The target is a Sel1 repeat family protein.

Target sequence: MARLELSSHGIEESTDYGSTPDALFQLGLRYCVGRDVDIDLVEAHKWFNLAAMRGNDDAKQYRSEISREMSKIQISRAQRLAREWITKH

Starting nanobody, numbered sequentially along the chain: EVQLVESGGGVVQPGGSLRLSCAASGFTVSSADMAWYRQAAGIERELIASIILEKYILYVDSVKGRFTISRDNSENTMYLQMNSLRAEDTGLYYCARLNLFRPGKNYWGQGTLVTVSS

Predicted starting complex, target first:
């Protein structure tokens, strides 16, 4: 399993901790509610996308719902950030 | 019409307990993302606890282990059990129905005042 490397202001790299579907979904929720971070729907979408790929079905729903509030450019950016995260991990 | 009515606030000594209630109408509490916020004088309203999809319960560090969020679906009511209260917990407590997709569009109650003083 590839090691996780966390970006921004969250989880330290060195374990599988940040790769569980629930942990990734909770990172997305953090950016939706603004818990200890500024609200950022691009970051939220990125983490929901990663959580969905790892099997969190609730993340699929939440990704779809926040996409309605996002521009095409914002969604493209979120998708690129998710791909970049995957290639590093 | 969505309505949220908080109750259960009051004056309590440090170390004491209170249970807040949030009675909801116009929607089903169990199908919504719900939270408690508090506002101390001169400070912005801050999140203290949330329950999302009936299984993701989040607490801020300052209340973790002392406060418990819960729901009673038969009463369409959310609760906040507050134990080991401290002076810093003094403030106006709001329940909210979260709109995670449109931040700033939450539904709010009117608040219930909690005063922790000796």

All structures and binding outcomes here are computed predictions, not experimental measurements.

Problem: The binder's Tyr59, in CDR2, makes no steady contact with the target. What does p.Tyr59Gln do?

Solution: Predicted binding is improved, and the variant becomes the working design. The aromatic ring gives way to a flexible, polar glutamine that only grazes the target's Arg35. So faint a contact does not readily explain the gain.

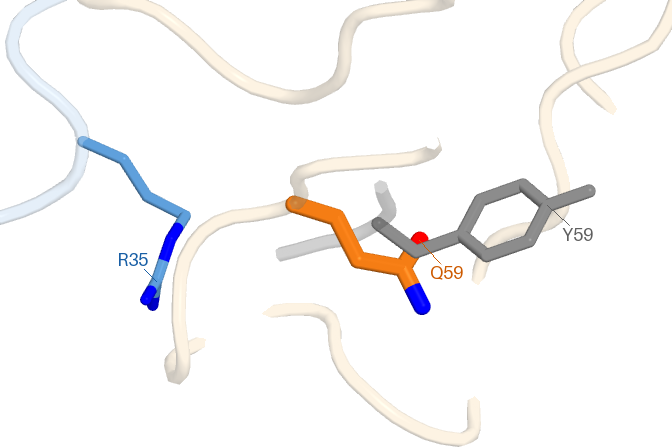
The p.Tyr59Gln site, with the old side chain in gray, the new one in orange and the target's Arg35 in blue. Dashes in these pictures mark polar contacts in a single prediction; the text counts only contacts that most of the models share.

Problem: Leu53, in the binder's CDR2, rests against the target's Phe25, Asp58 and Tyr62. How does its isomer fare in p.Leu53Ile?

Solution: The variant comes out behind in the prediction, so Leu53 stays. Isoleucine meets the same target residues, which leaves the cause unclear. Its branch lies closer to the backbone and may fit this spot less comfortably.

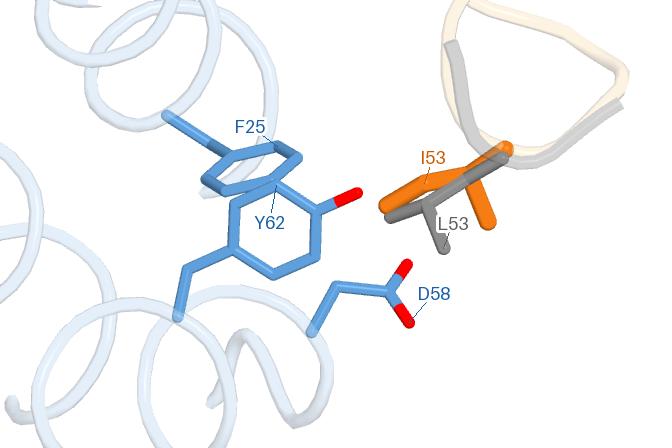
The p.Leu53Ile mutation beside the target's Phe25, Asp58 and Tyr62.

Problem: In CDR1, the binder's Asp33 hydrogen-bonds to the target's Tyr62. What follows from p.Asp33Asn?

Solution: Predicted binding is greatly improved, and Asn33 is carried forward. The hydrogen bond persists. Elsewhere, the binder's Asp61 gains a salt bridge to the target's Arg35, and the binder's Phe101 gains packing against the target's Cys32 and Phe48. A neutral amide may be easier to bury than a charged carboxylate, letting the wider interface settle.

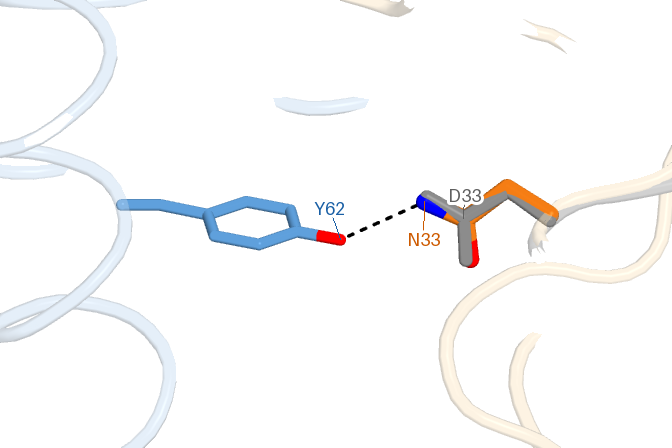
The p.Asp33Asn mutation next to the target's Tyr62.

Problem: The binder's Leu58, in CDR2, touches the target's Leu29, Arg30 and Arg35, while Leu100, in CDR3, touches the target's Cys32 and Tyr62. What happens with p.Leu58Phe and p.Leu100Ile together?

Solution: The pair falls far behind in the prediction and is dropped. Ile100 keeps the same partners, but Phe58 retains only Arg35. The binder's framework also loses contacts: Leu47 with the target's Val33, Val60 with the target's Asp36, and the Asp61 salt bridge. A new hydrogen bond from the binder's Tyr56 to the target's Asn56 apparently cannot compensate. This variant alone cannot separate the two mutations.

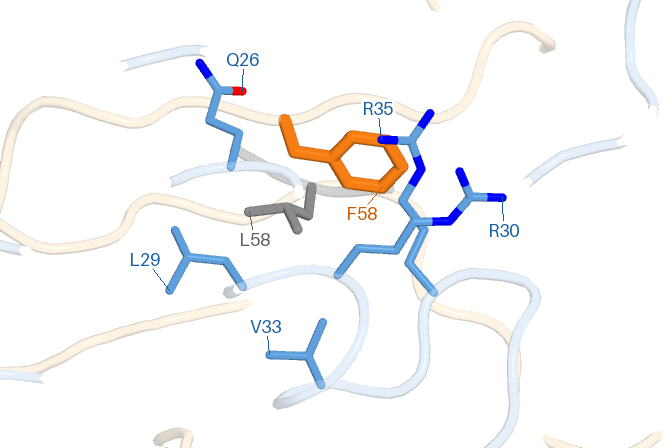
The p.Leu58Phe mutation among the target's Gln26, Leu29, Arg30, Val33 and Arg35.

Problem: Tyr56, in the binder's CDR2, lies against the target's Phe25, Gln26 and Leu29 and hydrogen-bonds to its Asp22. How does p.Tyr56Lys fare alongside p.Leu53Met?

Solution: Predicted binding is sharply reduced, and neither mutation is kept. The variant cannot be placed reliably on the target, so its contacts are unknown. Both original residues touch the target's Phe25, and more flexible side chains may cover that patch poorly.

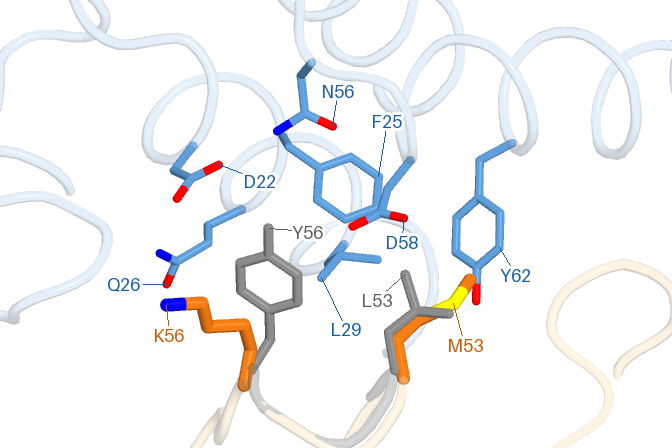
The p.Tyr56Lys and p.Leu53Met mutations laid onto the working design's pose, near target residues including Asp22, Phe25, Leu29 and Tyr62.

Problem: What if two CDR2 mutations seen earlier, p.Leu53Ile and p.Leu58Phe, are combined?

Solution: This variant comes out far behind in the prediction, and both leucines stay. Ile53 loses the target's Asp58, and Phe58 loses the target's Arg30. The binder's Asp61 salt bridge disappears, and its Phe101 leaves the target's Phe48 and Glu69, although the binder's Leu100 gains the target's Val33. Both variants with Phe58 lack the Arg30 contact and the salt bridge, suggesting that the ring disturbs this region.

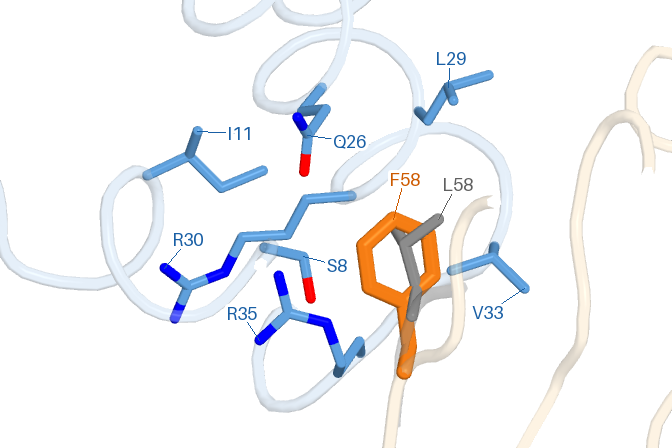
The p.Leu58Phe mutation with target residues including Leu29, Arg30 and Arg35.

Problem: In CDR3, the binder's Phe101 nestles among the target's Cys32, Phe48, Tyr62, Glu65, Ile66 and Glu69. What is the effect of p.Phe101Gln?

Solution: Predicted binding is greatly reduced, so Phe101 remains. Glutamine holds on to only Glu65 and Ile66, probably because a polar amide cannot replace a broad ring in this largely hydrophobic pocket. Farther away, the binder's Leu58 and Asp61 lose packing with the target's Arg30 and Asp36, respectively, and the binder's Lys64 comes near the target's Arg35, another positive charge.

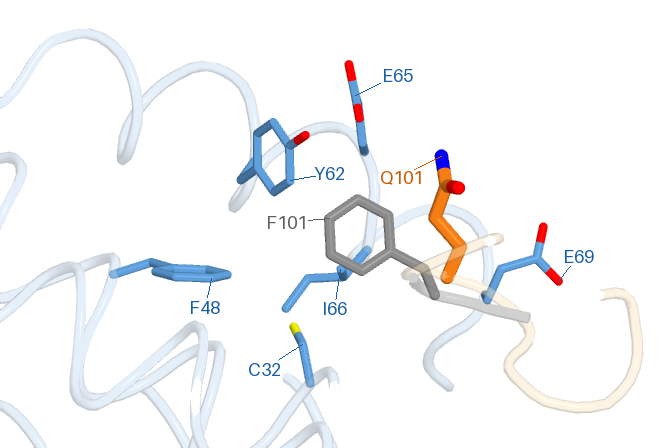
The p.Phe101Gln mutation amid the target's Cys32, Phe48, Tyr62, Glu65, Ile66 and Glu69.

Problem: Within CDR2, p.Leu53Tyr adds a ring, and p.Gln59Leu replaces a residue that brushes the target's Arg35 and Asp36. How do they do together?

Solution: The prediction puts them far behind the working design, which stands. No dependable binding pose emerges. Tyrosine might crowd the space by the target's Phe25 and Tyr62, but the hydrophobic replacement at binder position 59 could also contribute.

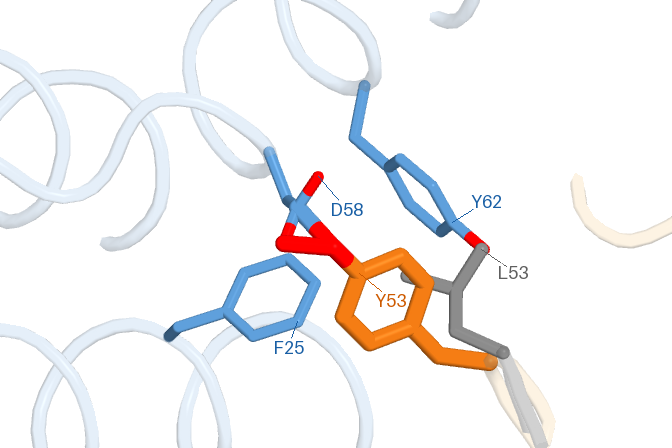
The p.Leu53Tyr mutation beside the target's Phe25, Asp58 and Tyr62.

Problem: Arg102, in the binder's CDR3, leans on the target's Glu69 and forms a salt bridge with it. What comes of p.Arg102Lys combined with p.Tyr56Gln?

Solution: A large reduction in predicted binding follows, and the variant is set aside. Its placement is too uncertain to read contacts from. Lysine keeps the charge but lacks arginine's flat guanidinium group, while glutamine can hydrogen-bond but lacks tyrosine's ring. Either loss could matter.

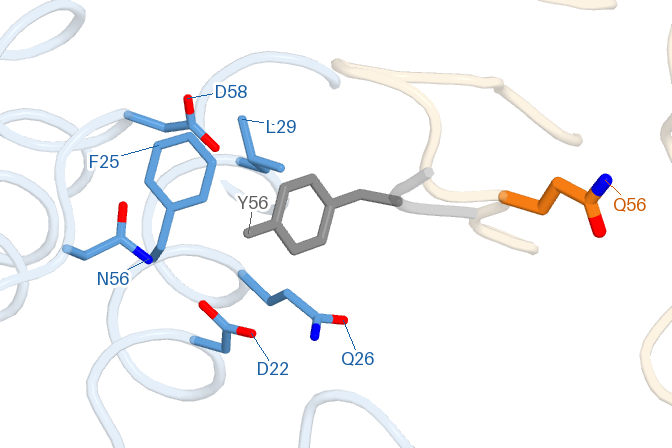
The p.Tyr56Gln mutation overlaid on the working design's pose, near target residues including Asp22, Phe25, Gln26 and Leu29.

Problem: Neither Glu54 in the binder's CDR2 nor Gly104 in its CDR3 touches the target consistently. What do p.Glu54Ser and p.Gly104Asp do?

Solution: The variant comes out ahead in the prediction, and both mutations join the working design. Neither new residue makes a steady contact, so direct interactions do not explain the result. Altered loop shape or charge distribution is possible, and neither mutation can be credited alone.

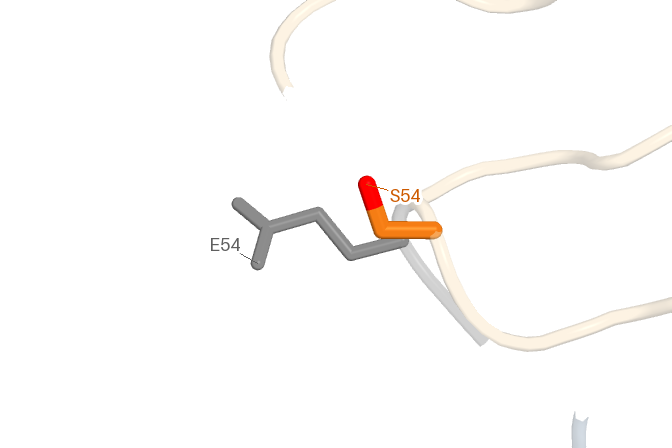
The p.Glu54Ser site, with no target residue near enough to be drawn.

Problem: The binder's Tyr56 still covers the target's Phe25, Gln26 and Leu29, but its hydrogen bond now goes to the target's Asp58. What does p.Tyr56His do?

Solution: Predicted binding is strongly reduced, and tyrosine is retained. This mutation alone leaves the binder without a reliable pose. Histidine is aromatic, but it is smaller and more polar, so it may be unable to cover the patch and reach the same hydrogen-bond partner.

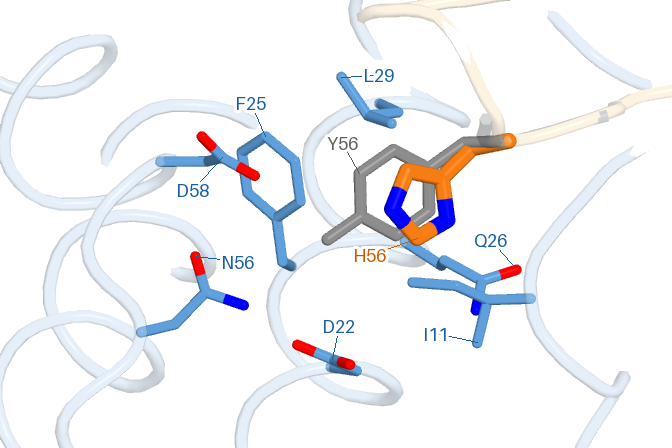
The p.Tyr56His mutation laid onto the working design's pose, with target residues including Phe25, Gln26, Leu29 and Asp58.

Problem: The binder's Ile52, in CDR2, contacts the target's Leu29, and Pro103, in CDR3, contacts the target's Ile39. What happens with p.Ile52Val and p.Pro103Ala?

Solution: The variant lands far behind in the prediction and is discarded. Val52 still reaches Leu29, but Ala103 only skims Ile39. The binder's Asp61 also loses its salt bridge to the target's Arg35 and its packing against the target's Asp36. Smaller side chains and the loss of proline's rigidity may loosen the fit, though each mutation's share is unknown.

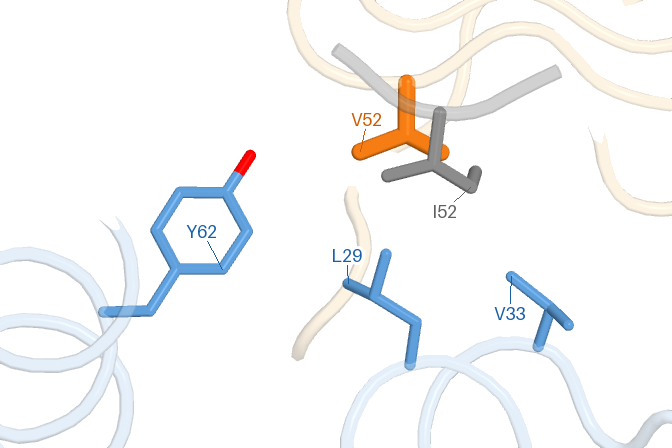
The p.Ile52Val mutation near the target's Leu29, Val33 and Tyr62.

Problem: Leu98, in the binder's CDR3, makes only glancing contact with the target's Val33. How does p.Leu98Ile fare with p.Leu53Phe?

Solution: Predicted binding is reduced by a wide margin, so the working design stays as it is. The modelled complex is too uncertain to interpret. A ring at binder position 53 may again be too bulky beside the target's Phe25 and Tyr62, but the accompanying mutation prevents a firm conclusion.

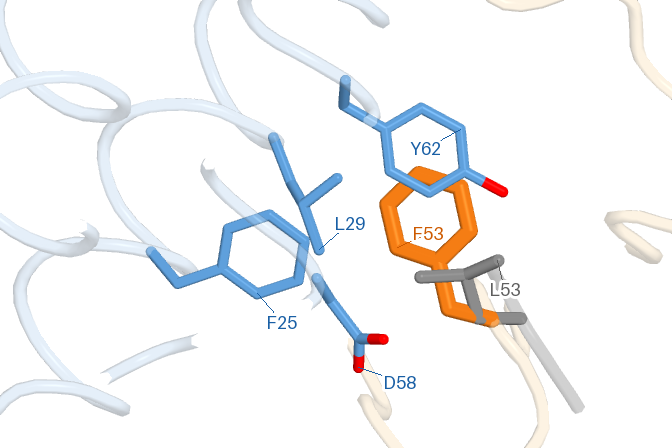
The p.Leu53Phe mutation with the target's Phe25, Leu29, Asp58 and Tyr62.

Problem: Both p.Tyr56His and p.Phe101Tyr exchange one aromatic side chain of the binder for another. What is their joint effect?

Solution: They come out far behind in the prediction, with no trustworthy pose, and neither is adopted. Since p.Tyr56His causes a large reduction alone, this says little about whether the pocket around the binder's Phe101 accepts an added hydroxyl.

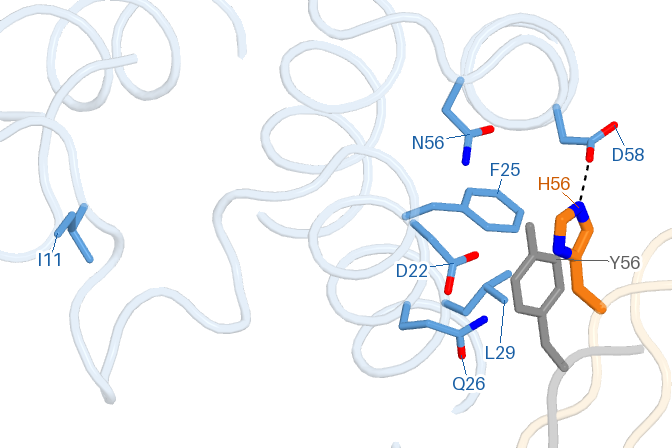
The p.Tyr56His mutation near target residues including Asp22, Phe25, Leu29 and Asp58.

Problem: What happens when p.Leu53Asn places a polar side chain of similar shape in CDR2, against the target's Phe25, Asp58 and Tyr62?

Solution: Predicted binding is essentially unchanged, and the working design keeps Leu53. Asparagine loses Phe25 but stays against Tyr62 and hydrogen-bonds to Asp58. The binder's Ile52 gains the target's Val33, while the binder's Asn33 loses its hydrogen bond to Tyr62. These changes seem to balance, suggesting that shape matters more than hydrophobicity at position 53.

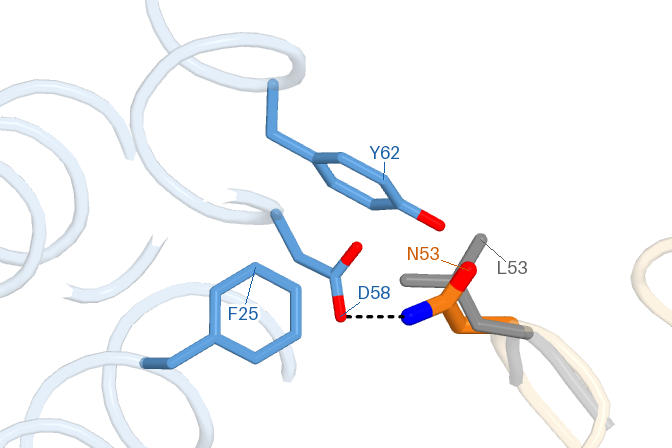
The p.Leu53Asn mutation beside the target's Phe25, Asp58 and Tyr62.

Problem: The binder's Lys55, in CDR2, forms a salt bridge with the target's Asp58, as Arg102 in CDR3 does with the target's Glu69. What results from p.Lys55Tyr and p.Arg102Tyr?

Solution: Predicted binding is heavily reduced, and both original residues stay. The variant finds no convincing position on the target. Neutral tyrosines cannot form either salt bridge, which is a plausible cause, although their added rings could also interfere.

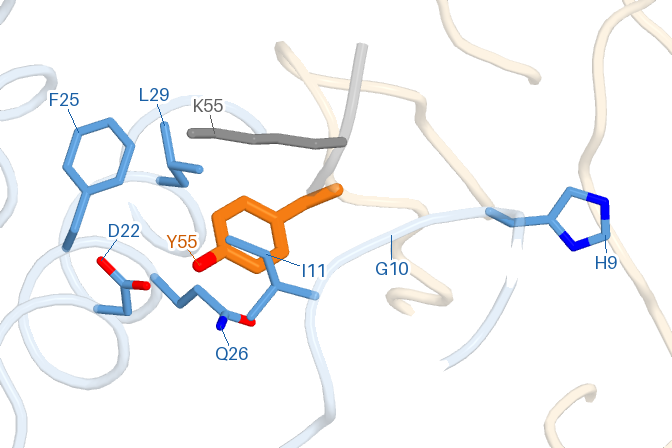
The p.Lys55Tyr mutation overlaid on the working design's pose, near target residues including His9, Ile11, Asp22 and Phe25.

Problem: How does the CDR2 mutation p.Tyr56Lys behave on its own?

Solution: It trails far behind in the prediction and is not kept. Lysine could in principle pair with the target's Asp22 or Asp58, yet no reliable pose appears. As with histidine, the likely cost is the loss of tyrosine's broad ring against the target's Phe25, Gln26 and Leu29.

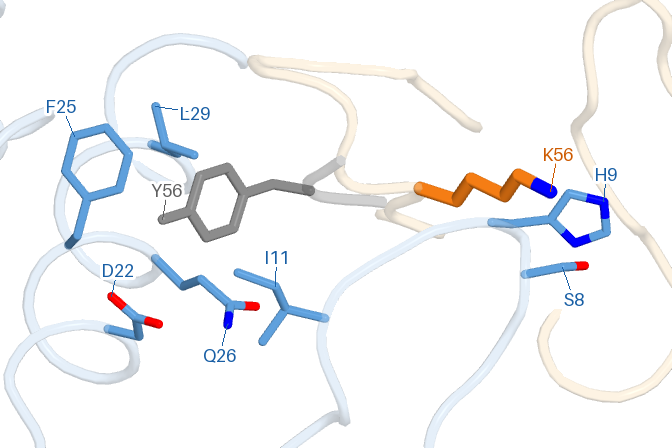
The p.Tyr56Lys mutation laid onto the working design's pose, with target residues including Asp22, Phe25, Gln26 and Leu29.

Problem: What does the CDR3 mutation p.Leu100Ile do by itself?

Solution: The prediction is about level, and Leu100 stays in the working design. Isoleucine keeps the target's Cys32 and Tyr62 and adds its Val33, so either isomer seems to fit. This points to p.Leu58Phe as the likelier cause of their earlier joint loss, although the working design has changed in between.

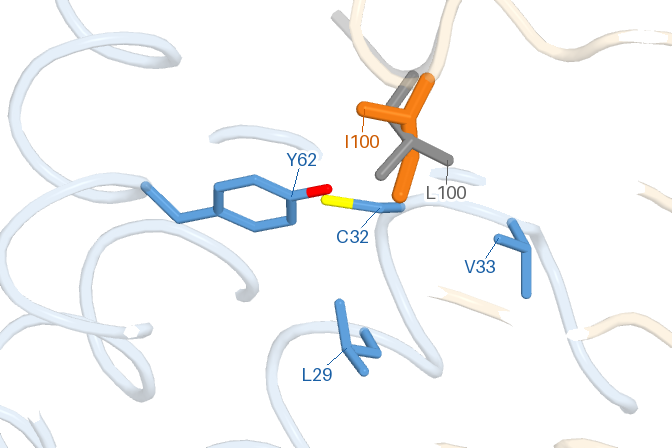
The p.Leu100Ile mutation among the target's Leu29, Cys32, Val33 and Tyr62.

The best design overall carries p.Asp33Asn, p.Glu54Ser, p.Tyr59Gln and p.Gly104Asp. Its predicted binding is greatly improved over the start, and its interface is modelled with confidence.

Final sequence: EVQLVESGGGVVQPGGSLRLSCAASGFTVSSANMAWYRQAAGIERELIASIILSKYILQVDSVKGRFTISRDNSENTMYLQMNSLRAEDTGLYYCARLNLFRPDKNYWGQGTLVTVSS

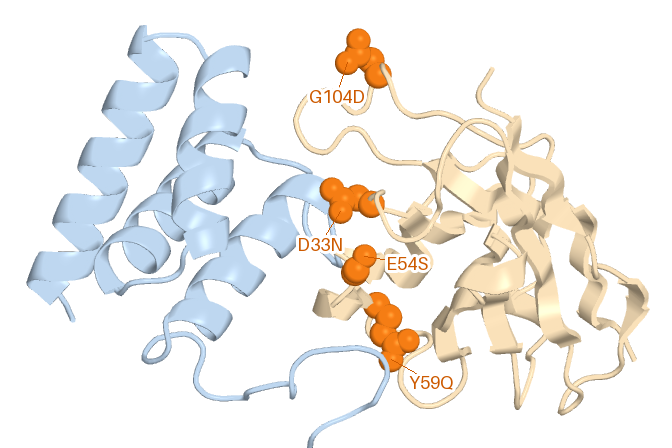
The whole final complex, with the target in pale blue, the binder in pale orange and the side chains that differ from the start as orange spheres.

Against this target, the predictions favor two aromatic anchors on the binder. Tyr56 covers the target's helical Phe25, Gln26 and Leu29, while Phe101 fills the pocket around the target's Cys32, Phe48, Tyr62 and Ile66. Histidine or lysine at position 56, or glutamine at 101, greatly reduces predicted binding. Beside the target's Tyr62, neutral asparagine is strongly favored over aspartate at binder position 33.

Around these anchors, the predictions favor medium-sized binder side chains: leucine or asparagine over isoleucine at 53, leucine at 58, and leucine or isoleucine at 100. The modelled interface also pairs opposite charges, with the binder's Lys55, Asp61 and Arg102 meeting the target's Asp58, Arg35 and Glu69, respectively. The binder's Gln59, and its Ser54 and Asp104 as a pair, are favored despite little or no contact.

Rings at binder positions 53 or 58, smaller residues at 52 and 103, and replacements at 55 or 102 appear only in double mutants with much poorer predicted binding. They are best avoided, though their individual effects remain uncertain.